Q: The target is the endodeoxyribonuclease RusA.

Target sequence: MTYAGEVRGQGRPRFARSGHAYKDAASRAYEERLAQCWVEQSGACFDGPVRVSVSVWRHLPRSKPKGVTEEPDTLKPDADNIAKAVLDALNGVAWRDDSQVVALSVRKFPRRRVPTDTDILYVVVESEEL

Starting minibinder: MSEKEIKAIINHLKSQLEFLEKIYNYLVENKDDDGVFKGEEEMFKIFIEGAERAFKRLKKAGMDKDPEVVSLRKKILDLYNDFKKLKRSR

The two are predicted to dock like this:
Amino acid sequence: MTYAGEVRGQGRPRFARSGHAYKDAASRAYEERLAQCWVEQSGACFDGPVRVSVSVWRHLPRSKPKGVTEEPDTLKPDADNIAKAVLDALNGVAWRDDSQVVALSVRKFPRRRVPTDTDILYVVVESEEL
Amino acid sequence: MSEKEIKAIINHLKSQLEFLEKIYNYLVENKDDDGVFKGEEEMFKIFIEGAERAFKRLKKAGMDKDPEVVSLRKKILDLYNDFKKLKRSR
């Protein structure tokens, strides 16, 4: 799956007056966009163990001097929060339950200069066959 | 491998071809900027490697001679060859 757009991480849970945790509307909307992207580009729902790989390429902030062409992506959202948002979005979509994910890797590649300020989230899901 | 899984791999490869074409066009536009070219080159190679793994899975499923799969593989390989030619011309 290749998602072109703002890459988000999982936010902190919000709480209802009842004390139950819930997810805000922006986080739900982001997860819905990721799920729709998966359905359109792959549509597989795996029944067995899977490996998940998450790759992120984000653009350089416009405030950076023009001589800077790339830099390590050490800005928020954090890699673990990016991966959690992906897992939550694809749970019940690309697999039936998160327990099926037996390996998870995530990498934030160096930010680079692009003409459109376009960010890329690249997700690969593969069956874990021994 | 199910027919549904095979179809999903083929759809994934079609989407990867679209993104590879966009990356290639950007590399052409920025061939004289070493920093930009180097950054986008890494992304291009990772997408090519992903496509190669997908074709290996299709071959294991007996789909390596399907006309749609053959056409997708040719287009992706042609684009990779174009990338290599572009890299040599820098």
């Amino acid at each position: 799956m290749t998602y072109a757009g703002e890459v988000r991480g999982q936010g902190r849970p919000r709480f209802a007056r009842s004390g139950h945790a819930y997810k805000d509307a922006a986080s739900r909307a982001y997860e819905e966009r990721l799920a729709q992207c998966w359905v359109e580009q792959s549509g597989a729902c795996f029944d067995g163990p899977v490996r998940v790989s998450v790759s992120v390429w984000r653009h350089l902030p416009r405030s950076k001097p023009k001589g800077v062409t790339e830099e390590p992506d050490t800005l928020k959202p954090d890699a673990d929060n990016i991966a959690k948002a992906v897992l939550d979005a694809l749970n019940g979509v690309a697999w039936r339950d998160d327990s099926q994910v037996v390996a998870l890797s995530v990498r934030k590649f160096p930010r680079r200069r692009v003409p459109t300020d376009t960010d890329i989230l690249y997700v690969v899901v593969e069956s874990e066959e021994l | 491998m199910s027919e549904k899984e095979i179809k999903a791999i083929i759809n994934h490869l079609k989407s990867q071809l679209e993104f590879l074409e966009k990356i290639y066009n950007y590399l052409v536009e920025n061939k004289d900027d070493d920093g930009v070219f180097k950054g986008e080159e890494e992304m291009f190679k990772i997408f090519i490697e992903g496509a190669e793994r997908a074709f290996k899975r299709l071959k294991k499923a007996g789909m390596d001679k399907d006309p749609e799969v053959v056409s997708l593989r040719k287009k992706i390989l042609d684009l990779y060859n174009d990338f290599k030619k572009l890299k040599r011309s820098r």

A: The structures and outcomes that follow are computed predictions, plausible but unconfirmed by measurement.

Q: What does I46D do in the first round?

A: It is predicted to bind worse. The binder's Ile46, on helix 2, rests against the target's Trp57, Phe109 and Tyr122. The variant has no reliable placement, but burying a charge among those rings is probably costly.

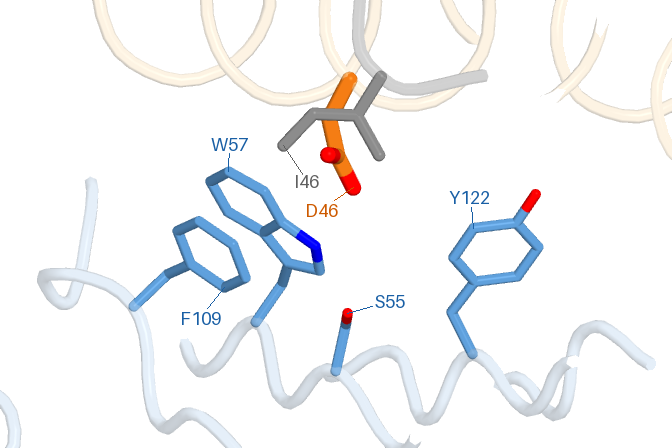
I46D, with the old side chain gray, the new one orange, and target residues including Trp57, Phe109 and Tyr122 blue. In every panel, a dashed line is a polar contact in that particular model; the text goes by what most predictions agree on, which may be fewer bonds.

Q: What about A8E with Y26F, both on helix 1?

A: Predicted affinity falls. In the baseline, Ala8 meets target Ala44, and Tyr26 lies against target Val114 and Pro115. How the variant docks is uncertain, so neither the added charge nor the missing hydroxyl can be singled out.

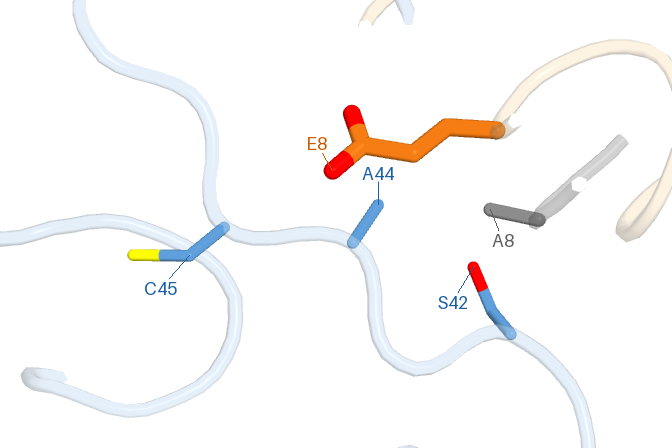
A8E beside target Ser42, Ala44 and Cys45.

Q: And G35Y with E42R, on helix 2?

A: The prediction is about level, so the baseline stays. Tyr35 leans on target Thr69, which glycine only grazes. Binder position 42 trades a salt bridge with target Arg107 for one with Glu70, still touching Phe109.

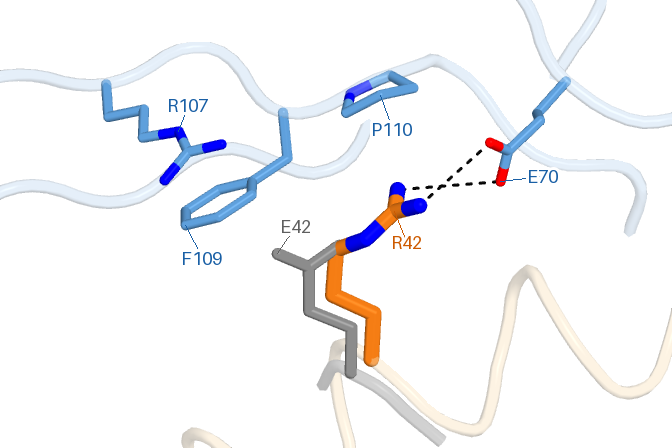
E42R among target Glu70, Arg107 and Phe109.

Q: How does F47Y fare?

A: It comes out ahead in the prediction and becomes the baseline. Tyr47, on helix 2, keeps phenylalanine's contacts with target Thr2, Trp57 and Tyr122 and adds a hydrogen bond to Thr2. Its hydroxyl seems to suit the polar edge of this aromatic patch.

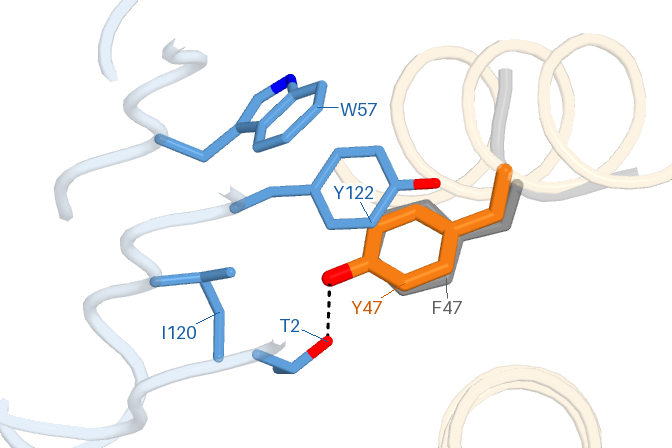
F47Y with target Thr2, Trp57 and Tyr122.

Q: What happens with K14R and F19M, on helix 1?

A: Predicted affinity falls sharply, and no dependable complex emerges. Binder Lys14 has no lasting target contact, whereas Phe19 sits against target Thr2 and Ile120. Losing the ring is the likelier cause, though the pair leaves that open.

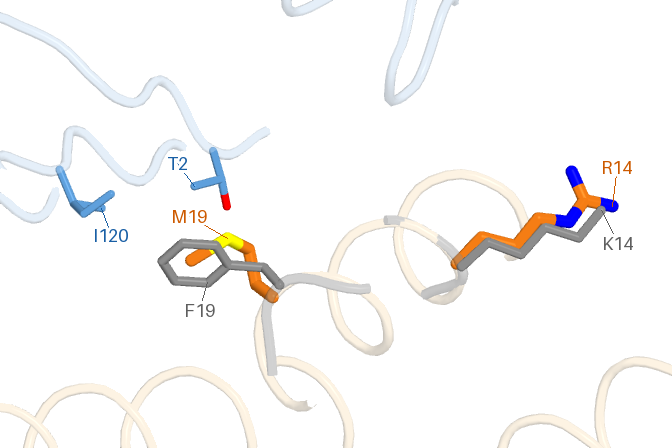
F19M and K14R, overlaid on the earlier design's pose, with target Thr2 and Ile120.

Q: And a larger ring, Y47W?

A: It is predicted to bind far worse. Trp47 keeps tyrosine's partners, still hydrogen-bonds to target Thr2 and also reaches Ile120, so local contacts don't explain the drop. Elsewhere, binder Glu5 loses its hydrogen bond to target Ser127; perhaps the bulk shifts the binder.

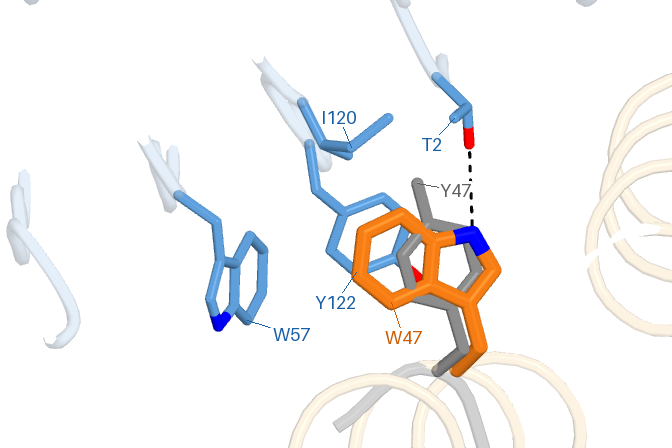
Y47W with target Thr2, Trp57, Ile120 and Tyr122.

Q: What does F19L do?

A: It comes out far behind in the prediction, with no trustworthy docking. Leucine, like methionine, is hydrophobic, which suggests that target Thr2 and Ile120 need phenylalanine's broad, flat shape as well as its greasiness.

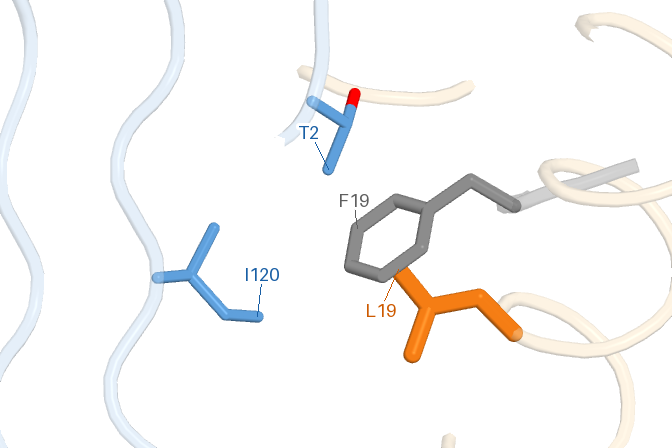
F19L beside target Thr2 and Ile120.

Q: How about E40V with E42T, on helix 2?

A: The pair is expected to hurt. Salt bridges to target Arg112 and Arg107 disappear: Val40 only brushes target Arg112 and Arg113, while Thr42 stays against Phe109. Binder Met43 also leaves target Ile120, and new contacts from binder Tyr26 and Val36 apparently don't compensate.

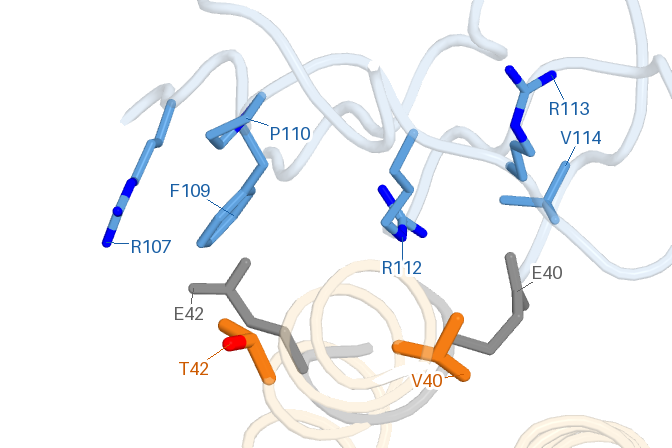
E40V and E42T with target Arg107, Phe109 and Arg112.

Q: And S15E?

A: Predicted affinity falls steeply. Ser15, on helix 1, nestles against target Gln41 and hydrogen-bonds to its backbone. The variant's placement is unresolved, but a long, charged glutamate may not fit so close an approach.

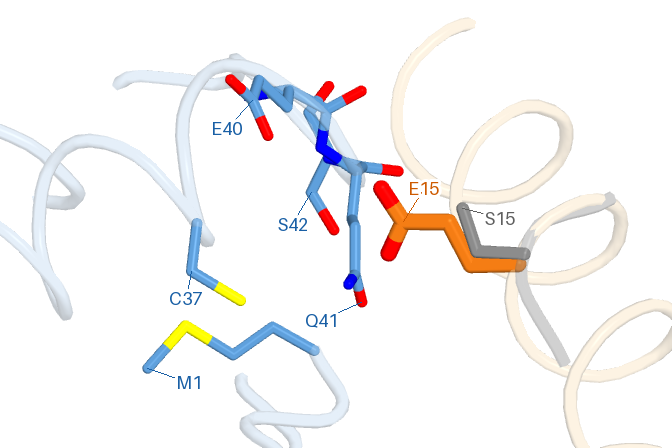
S15E, overlaid on the earlier design's pose, near target Met1, Glu40 and Gln41.

Q: What comes of Y47F with K60A?

A: This design is predicted to bind worse. Phe47 keeps its ring contacts but loses the hydrogen bond to target Thr2, and Ala60, on helix 2, gives up lysine's salt bridge with target Glu129. The F47Y round implicates the hydroxyl; the lysine's share is unknown.

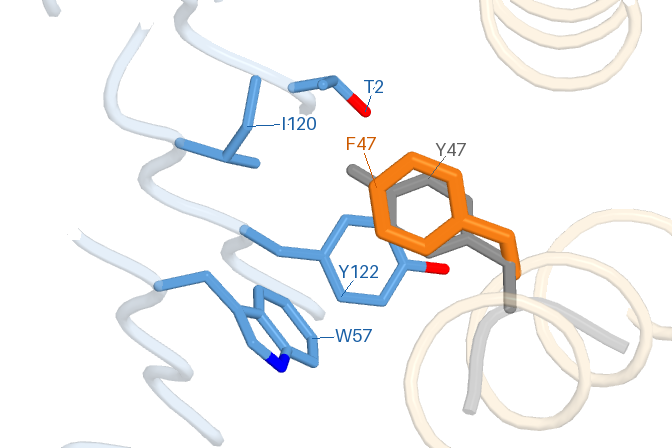
Y47F with target Thr2, Trp57 and Tyr122.

Q: And G39E with R53Y, on helix 2?

A: They are expected to hurt badly. In the baseline, Gly39 skims target Arg112 and Arg53 forms a salt bridge with target Glu126. Tyrosine cannot supply that charge, but without a settled structure either substitution could be responsible.

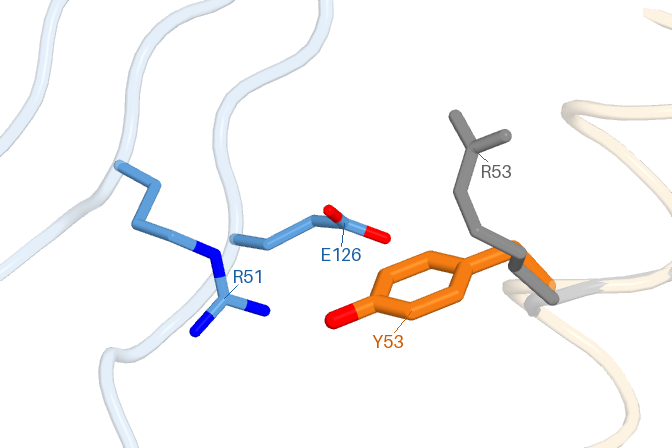
R53Y, overlaid on the earlier design's pose, with target Arg51 and Glu126.

Q: What about G50T with K60L?

A: The variant lands far behind in the prediction and cannot be placed reliably. Gly50, on helix 2, lightly touches target Tyr122, where a branched threonine might crowd the ring. Leucine also cannot keep Lys60's bridge to target Glu129, so both may contribute.

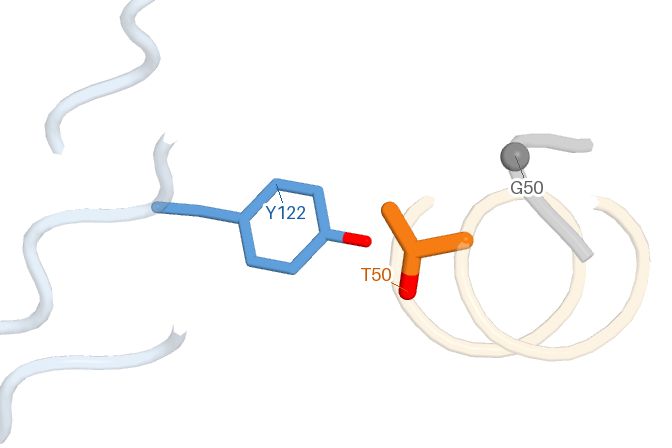
G50T beside target Tyr122.

Q: How does V36E do?

A: It is predicted to bind worse. Val36, on helix 2, hardly reaches target Arg113. Glutamate instead meets target Thr69 and sits near Glu70, whose like charge probably repels it. Binder Met43 also loses contact with target Ile120.

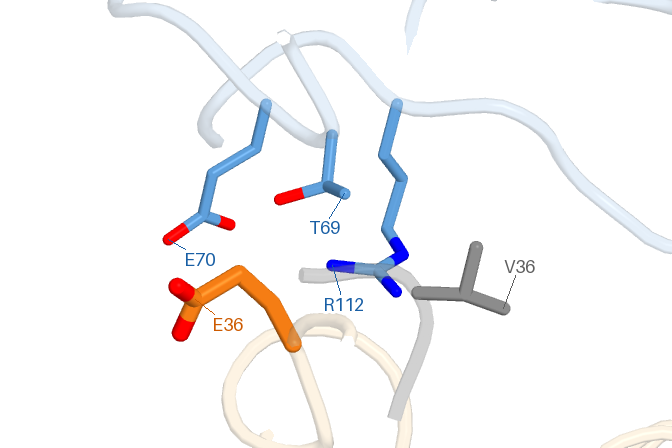
V36E, with the old binder overlaid on the new pose, near target Thr69, Glu70 and Arg112.

Q: And H12E with V36I?

A: Predicted affinity rises greatly, and both join the baseline. His12, on helix 1, only grazes target Met1, Gln41, Tyr122 and Val124. Glu12 hydrogen-bonds to the backbone of target Met1, while its own backbone bonds to that of Gln41. Ile36 stays as peripheral as valine, and binder Gln16 loses its hydrogen bond to target Tyr122. The contacts point to Glu12, though this round doesn't isolate it.

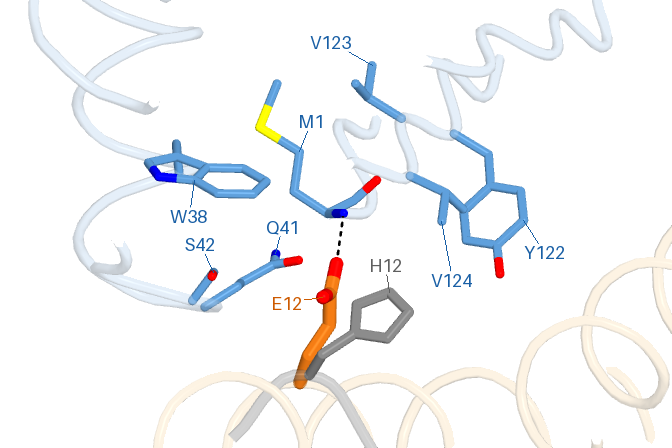
H12E with target Met1, Gln41, Tyr122 and Val124.

Q: What do E42A and R57N do?

A: Predicted binding is essentially unchanged, and neither is kept. Ala42 lets go of target Arg107 and Phe109. Further along helix 2, Arg57's contact with target Glu126 becomes a hydrogen bond from Asn57, which also touches target Leu130. The changes may cancel, or both may matter little.

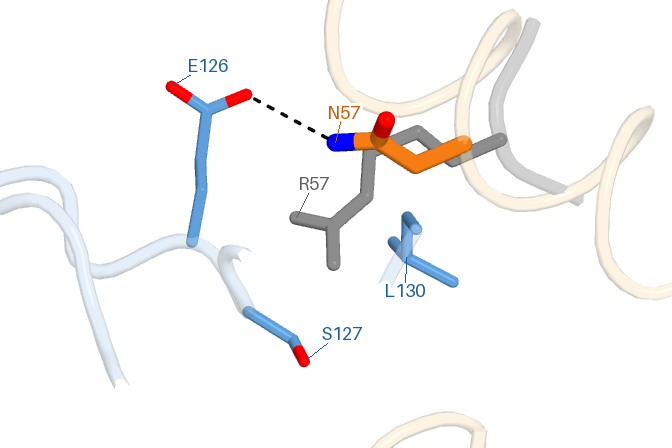
R57N with target Glu126, Ser127 and Leu130.

Q: And Y26H?

A: It roughly ties in the prediction, so Tyr26 stays. The smaller histidine retains target Pro115 but not Val114. Binder Glu40 loses its bridge to target Arg112, and binder Lys38 nears that same positive charge. New hydrogen bonds, from binder Gln16 and Glu42 to target Tyr122 and Trp57 respectively, may offset this.

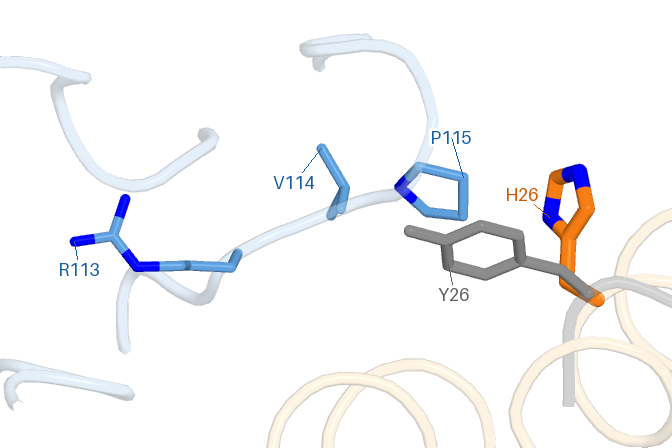
Y26H beside target Arg113, Val114 and Pro115.

Q: How about A8G with R57H?

A: The pair is predicted to bind better and is carried forward. Gly8 loosens alanine's contact with target Ala44, while His57 keeps arginine's contact with target Glu126 and adds a hydrogen bond to it. Binder Glu5 now bonds to the backbone of target Asp47, despite their like charges. Either substitution could drive the gain.

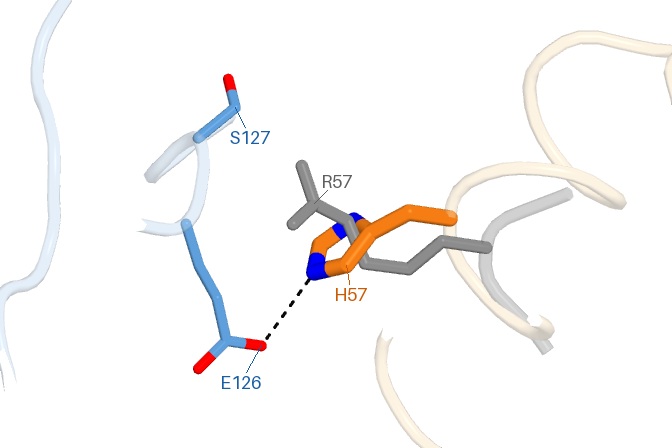
R57H with target Glu126 and Ser127.

Q: What does E12D do?

A: Predicted affinity holds about steady, and the baseline keeps Glu12. Asp12 preserves the bonds to the backbones of target Met1 and Gln41 and also touches Ser42. Binder Gly8 and Gln16 gain hydrogen bonds to target Ser42 and Tyr122, without evident benefit. Either acid seems to serve.

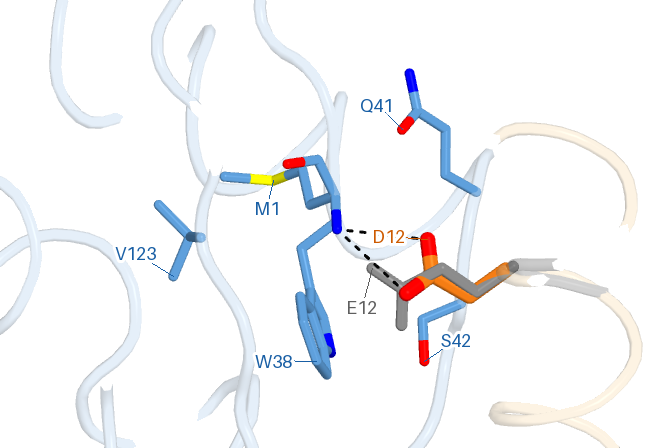
E12D with target Met1, Gln41 and Ser42.

Q: Which design is best overall?

A: The one carrying A8G, H12E, V36I, F47Y and R57H. It is predicted to bind far better than the start, with a confidently modelled interface.

Final sequence: MSEKEIKGIINELKSQLEFLEKIYNYLVENKDDDGIFKGEEEMFKIYIEGAERAFKHLKKAGMDKDPEVVSLRKKILDLYNDFKKLKRSR

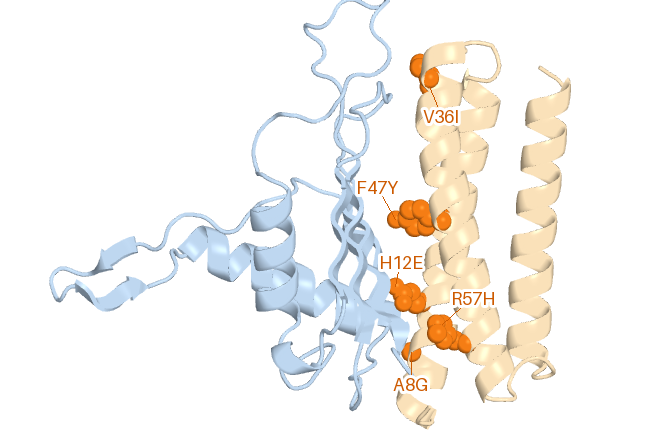
The final complex, with the target pale blue, the binder pale orange and side chains that differ from the start as orange spheres.

Q: What does this target want from a binder?

A: The predictions favor a hydrophobic center: binder Phe19 against target Thr2 and Ile120, and binder Met43, Ile46 and Tyr47 over the patch around target Trp57, with the tyrosine's hydroxyl reaching Thr2.

Around it, they favor polar partners: an acid at binder position 12 for the backbone of target Met1, a small serine at 15 beside Gln41, and probably binder Glu40 for target Arg112 and binder Arg53 for target Glu126. The binder's His57 and Gly8 are supported only as a pair, while position 42 appears tolerant.

They disfavor aspartate at binder position 46, glutamate at 15 or 36, tryptophan at 47, and losing the ring at 19. Extra contacts alone do not guarantee higher predicted affinity.